# Minibinder design review: thymidylate kinase

The target was thymidylate kinase from Actinomycetes.

Target sequence: MSSERQGKTGVTYRIVALEGVDGSGKSTLLESLHTSLSGSAEVVRARPTRALSNAFRRIAEDGRPEKLYQDALPAPFRHSAYLLESAVQFRYEQHRFEQADIVLFDRWRHTWAVYCEDVAEHRDWFARIETLLPRPDVLFWLRVDPEVAYERLVARQDRWVAAYSPGGLRAKITRLCERYEEVMRDSGAVVLDGTRPAAEVLARALAVLAAQPAASVA

Starting binder: SKIVEILKEAAAEIIKYAEDLEEAGDSDGLDIALVLLILLILVGRYLLANSKDEEERKELKKFLKKMIKFLKEFVKRRGKKKDDDFFDN

Co-folded model of the target and the binder:
Amino acid sequence: MSSERQGKTGVTYRIVALEGVDGSGKSTLLESLHTSLSGSAEVVRARPTRALSNAFRRIAEDGRPEKLYQDALPAPFRHSAYLLESAVQFRYEQHRFEQADIVLFDRWRHTWAVYCEDVAEHRDWFARIETLLPRPDVLFWLRVDPEVAYERLVARQDRWVAAYSPGGLRAKITRLCERYEEVMRDSGAVVLDGTRPAAEVLARALAVLAAQPAASVA
Amino acid sequence: SKIVEILKEAAAEIIKYAEDLEEAGDSDGLDIALVLLILLILVGRYLLANSKDEEERKELKKFLKKMIKFLKEFVKRRGKKKDDDFFDN
């Protein structure tokens, strides 16, 4: 635990991060964890990026007639921006976090490694700037089969359903799931079976949090 | 242009981060925010190099000059020795 979290105005807080592909049930788990934990702890929700990530996404999404803008925002720039902004945002919100017992992060650095197109070529660079972020005390990975994720996106009429052909969307989800398998392999994540009922997934996550030393001290 | 307006919006938010972190006395956080501005400038230069629209190119050049000037002035305001070391490579 860093000296910033020790012996000051706030008690030590836990960083709990949730990762998972679109359609994994991550949003449902995040909401239910927030609700369940708030009964006995001060819980704050956070997201790692805002300004640059929104700007780059807008440039990329508007770039169908602007192929140069797509090329001008190569994955290394986007990934670097996301990591650096996450680090700044974490420091910017320190006082808010220090007043909480638990900070629930909706996604962590692993999202950028999965969703950015080019990872392997620049792995050493990203590993270096990732050190600017703290490690989560608990990292959950909601793991799902690609077909389950795909069917959930279709059922809720996700915006991607309109953006891709059915075959194209299946391929995209399958590729993202494969990248999650690669990225999360040595991450230390607690794997949750996202194919199970939401209440079962929540119960498992709560059991893991209760078993950790910080949870037993609290 | 659309690109320049997007860059201006992002710059404004990052400048707010930097100013608030400076006021809070978080020197390390401020350093990272200033590196974000440098990254935004590099992205802007890359977009300039690839722009075919003369009006957009003119706007990008103006934006970049303004951001570089802001960064230099911001760093000088912070302090003397540390800021000089940061930029005297």

All structures and binding outcomes here came from computational prediction, and none was measured.

## Binder helix 1

According to the prediction, the L21N candidate bound far worse than the starting design. The binder's L21 had rested against target R91, and with asparagine there the complex could not be modelled reliably. The shorter, polar side chain probably made a poor partner for the hydrocarbon stretch of that arginine.

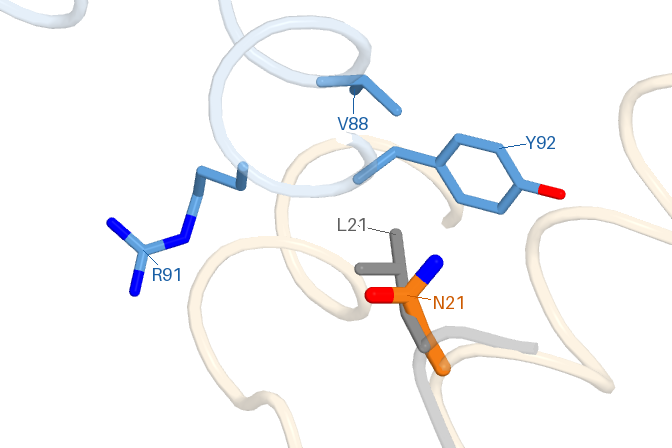
L21N overlaid on the earlier pose near target V88, R91 and Y92, with the old side chain gray, the new one orange and target residues blue. Here and below, any dashes link polar atoms that lie close in one sampled model; the text follows the consensus of the predictions, so the two can differ.

After I6L, the predicted affinity was far lower. The binder's I6 had lain against target A55, R58 and I59, and the candidate yielded no dependable pose. Leucine is equally large and nonpolar, so isoleucine's branching near the backbone may have mattered. The starting sequence remained the working design.

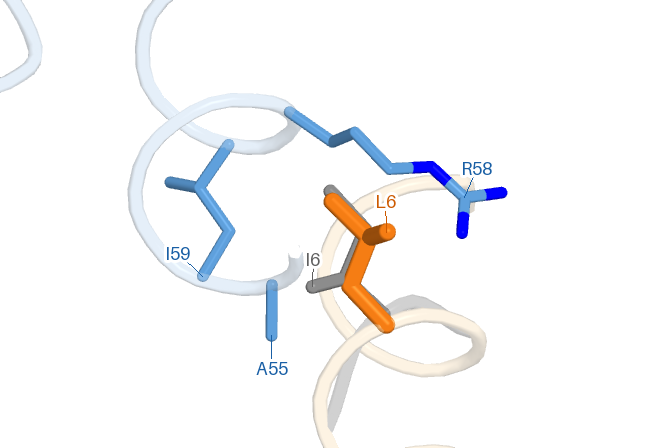
I6L beside target A55, R58 and I59.

## Binder helix 2 and the preceding loop

With V43I in place, the binder was expected to bind worse. Its V43 had touched target F56, while isoleucine also reached F77, and binder V35 picked up target L84. The added contacts did not explain the decline, though extra bulk may have fitted awkwardly against the aromatic rings. Valine stayed.

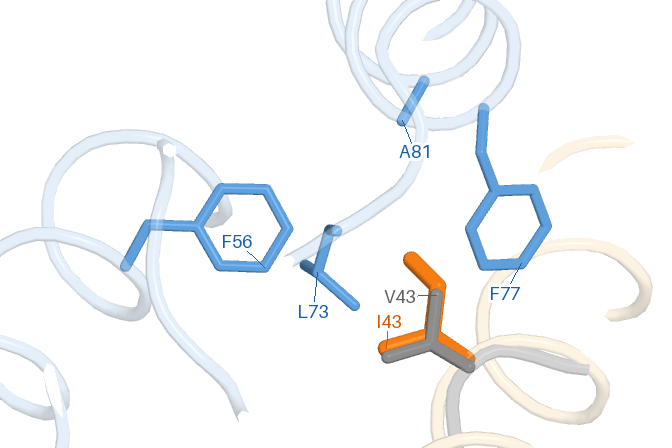
V43I among target F56, L73, F77 and A81.

The G29Y candidate was modelled as associating less readily than the working design. The binder's glycine had only grazed target V88 and R91, whereas tyrosine met M1, A87 and R91, and binder I14 gained target A51. A large ring may have crowded this spot. It was not kept.

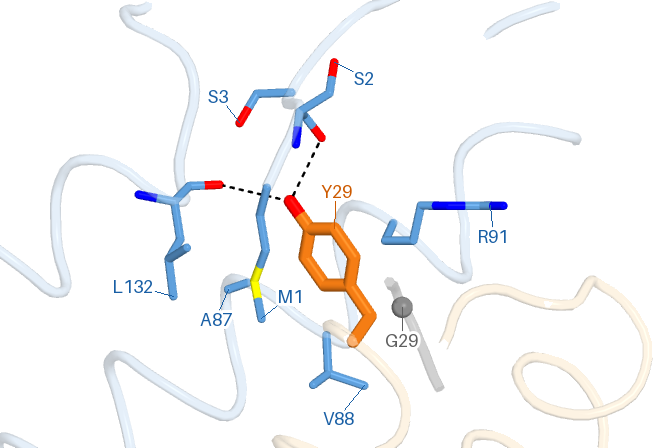
G29Y near target M1, A87, V88, R91 and L132.

The prediction had D26K binding better than the working design. In the binder's loop, D26 had formed a salt bridge with target R91, and lysine instead made a hydrogen bond to that residue's backbone. Binder I32 also gained target R91, and binder L40 gained target L52. The long amine-tipped side chain may have allowed closer seating that outweighed the lost charge pair. D26K entered the working design.

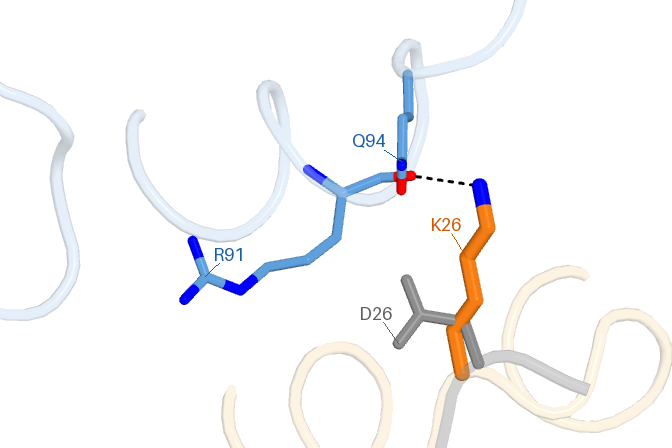
D26K beside target R91 and Q94.

After D28Y, L40D and V43F together, the computed affinity was far lower, and no trustworthy pose emerged. In the working design, binder D28 had formed a salt bridge with target R91, binder L40 had touched target L52, and binder V43 had met target F56 and F77. Losing the charge pair, putting an acid against leucine or crowding the rings could each have hurt. All were discarded, with no single cause isolated.

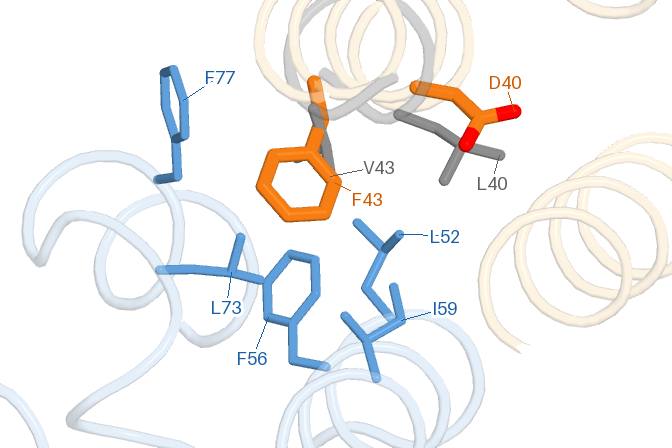
V43F and L40D overlaid on the earlier pose near target L52, F56, I59, L73 and F77.

With V35L in place, the binder was predicted to bind better. Both side chains touched target L84, so the gain came without a new partner. Leucine's longer reach may have covered that nonpolar residue more fully, and it also suits a helix better than valine. V35L joined D26K in the working design.

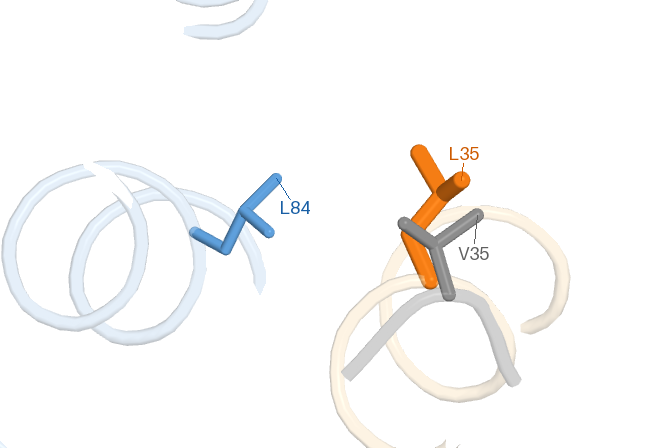
V35L beside target L84.

The candidate combining L36R, L39F and Y46L was computed to associate far less readily, and its placement on the target was uncertain. Binder L36 had contacted target L84 and E85; binder L39, target L52, F77, S80 and A81; and binder Y46, target L73, P74 and F77. Added charge, added bulk and a lost ring could each have disturbed this largely nonpolar face. None was retained.

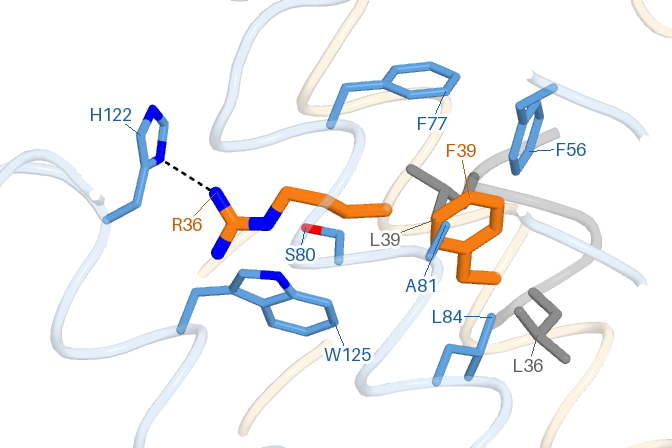
L39F and L36R near target F56, F77, S80, A81, L84 and W125.

According to the prediction, Y46E bound far worse than the working design. The binder's tyrosine had lain against target L73, P74 and F77, but glutamate touched only A72, and binder L39 lost target L52. A charged side chain was probably a poor replacement for a broad ring on this hydrophobic patch. Tyrosine stayed.

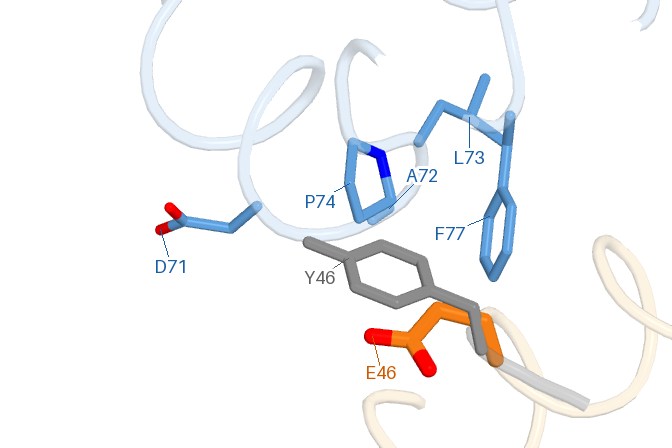
Y46E near target A72, L73, P74 and F77.

## Binder helix 3 and the middle of the interface

After F86W, the predicted affinity was about the same. Neither ring at this position in the binder's third helix made lasting contact with the target, which probably explained the indifference. The working design was unchanged.

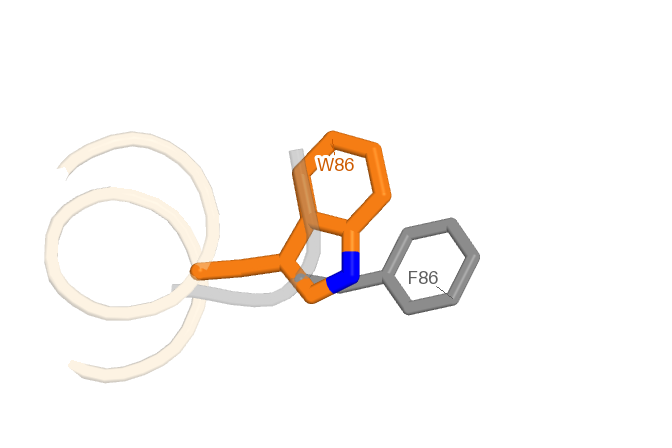
F86W, with no target residue close enough to be drawn.

With I32L in place, the modelled binding was weaker. The binder's I32 had nestled among target L84, A87, V88, R91 and L132, of which leucine kept only A87 and R91. Binder I14 gained target L52, but binder L39 and L40 lost it, and binder Y46 lost target F77. Moving the branch point seemed to loosen the fit along helix 2, and isoleucine stayed.

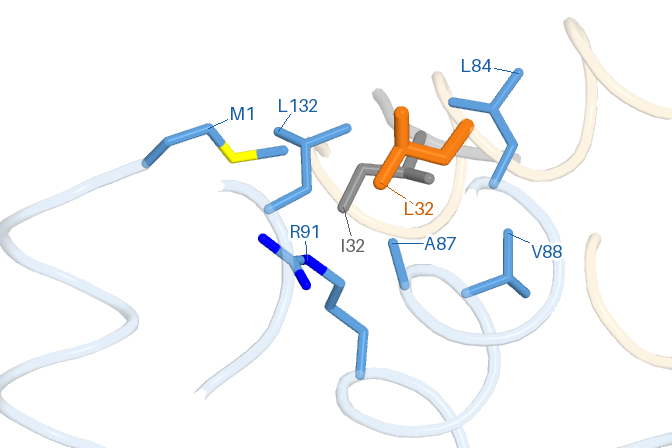
I32L among target L84, A87, V88, R91 and L132.

The I32F candidate was predicted to associate less readily than the working design. Phenylalanine kept target A87, R91 and L132 but, like leucine, lost L84 and V88. This suggested that the site needed isoleucine's shape as well as its hydrophobicity. The substitution was dropped.

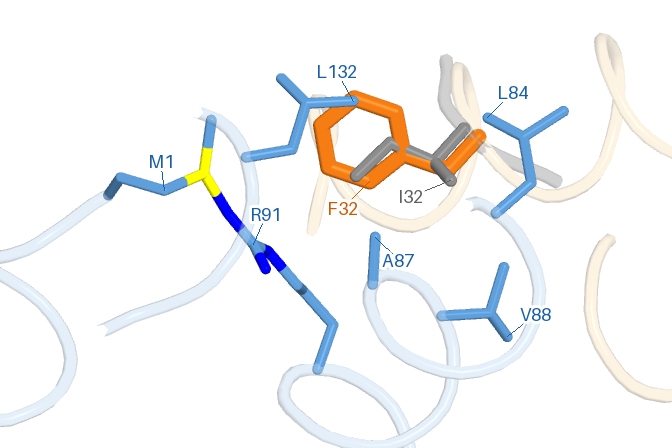
I32F among target L84, A87, V88, R91 and L132.

## Across the binder's helices

The prediction favored the candidate carrying Y17I, L36M and L42N over the working design. Binder I17 kept tyrosine's contacts with target T49 and Y92, and binder N42, like leucine, only brushed target F77. Binder M36 held target L84 and E85 while adding L52 and V88. Elsewhere, binder I14 gained target L52, binder L39 lost it, and binder K2 lost its salt bridge with target D62. Flexible methionine may have filled its space better, but no substitution could be credited alone. All three entered the working design.

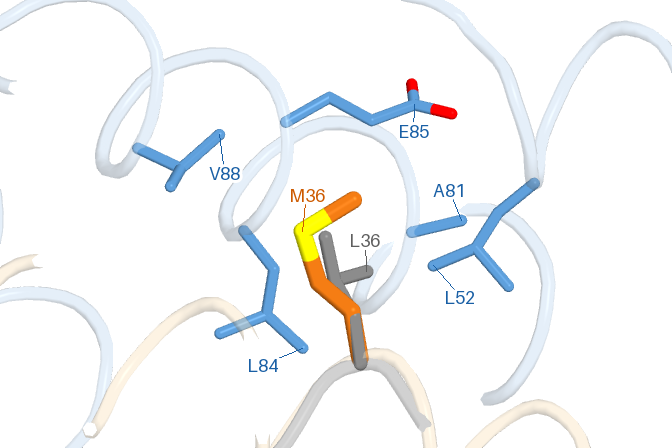
L36M among target L52, A81, L84, E85 and V88.

After D83L, the computed affinity was essentially unchanged. This position in binder helix 3 had no persistent target contact as either aspartate or leucine, so removing the charge probably mattered little to the interface. It was not carried forward.

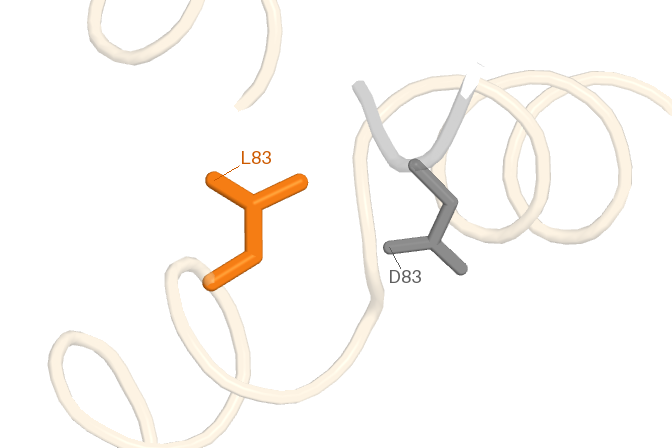
D83L with the old binder overlaid on the new pose and no target residue close enough to be drawn.

With L21F, D31E and K82D in place, the binder was expected to bind worse. Binder F21 added target V88 to leucine's contacts with R91 and Y92, while binder positions 31 and 82 had no stable target contact before or after. Binder K26 lost its hydrogen bond to the backbone of target R91. The ring may have displaced the loop, although the other substitutions could not be ruled out. None was kept.

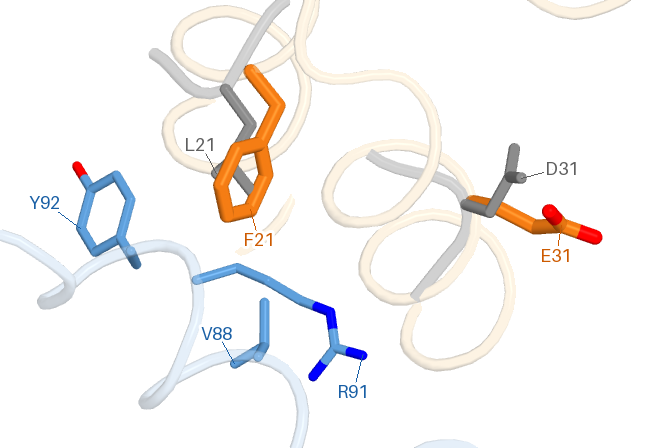
L21F and D31E, shown with target V88, R91 and Y92.

The V43S candidate was modelled as associating about as readily as the working design. Serine kept valine's contacts with target F56 and F77 and added L73, which binder L47 also gained. Alongside V43I, this suggested that the position tolerated a smaller side chain more easily than a larger one. Valine was retained.

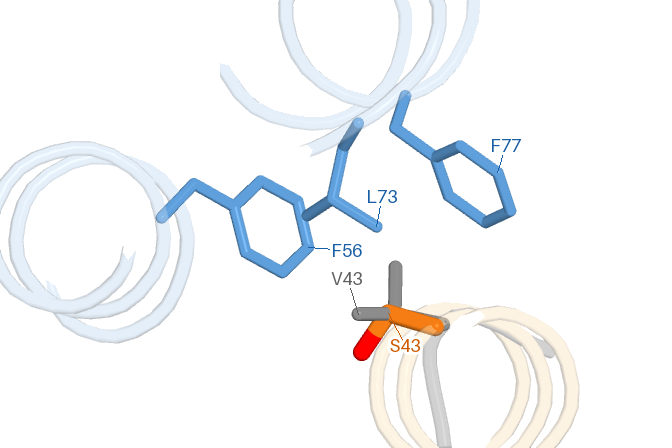
V43S beside target F56, L73 and F77.

## The complex as a whole

The best design carried Y17I, D26K, V35L, L36M and L42N. It was predicted to bind far better than the starting design, with a confidently modelled interface.

Final binder: SKIVEILKEAAAEIIKIAEDLEEAGKSDGLDIALLMLILLINVGRYLLANSKDEEERKELKKFLKKMIKFLKEFVKRRGKKKDDDFFDN

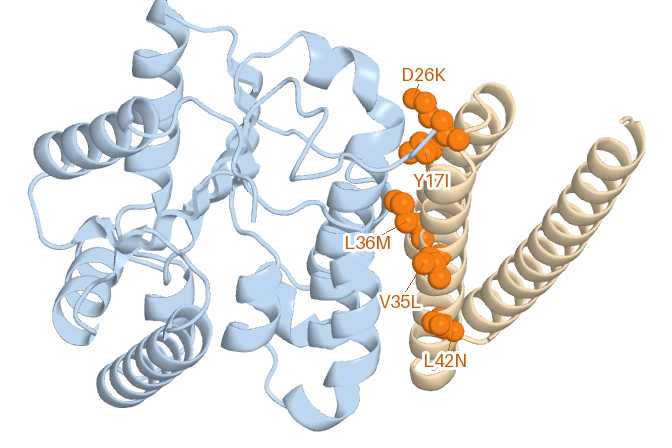
The whole final complex, with the target pale blue, the binder pale orange and side chains that differ from the start as orange spheres.

## What the target wants from a binder

The predictions favored closely fitted nonpolar side chains on binder helices 1 and 2. Shape seemed especially important at binder I6, against target A55, R58 and I59, and at binder I32, among target L84, A87, V88, R91 and L132. They also favored leucine at binder 21 beside target R91, leucine at binder 35 against target L84, and tyrosine at binder 46 over target L73, P74 and F77. Binder M36, I17 and N42 were supported only as a group.

Among polar contacts, lysine at binder 26, bonded to the backbone of target R91, was preferred to aspartate. The final model also paired binder D28 with target R91, binder E9 with target R58 and binder D20 with target Y92, though none of these was tested alone.

The predictions argued against leucine at binder 6 or 32, asparagine at 21, glutamate at 46, aromatic rings at 29 or 32, and enlarging 43. Substitutions at binder 83 and 86 made little difference. Extra contacts did not guarantee a gain, and the predictions appeared to favor side chains that fitted without crowding.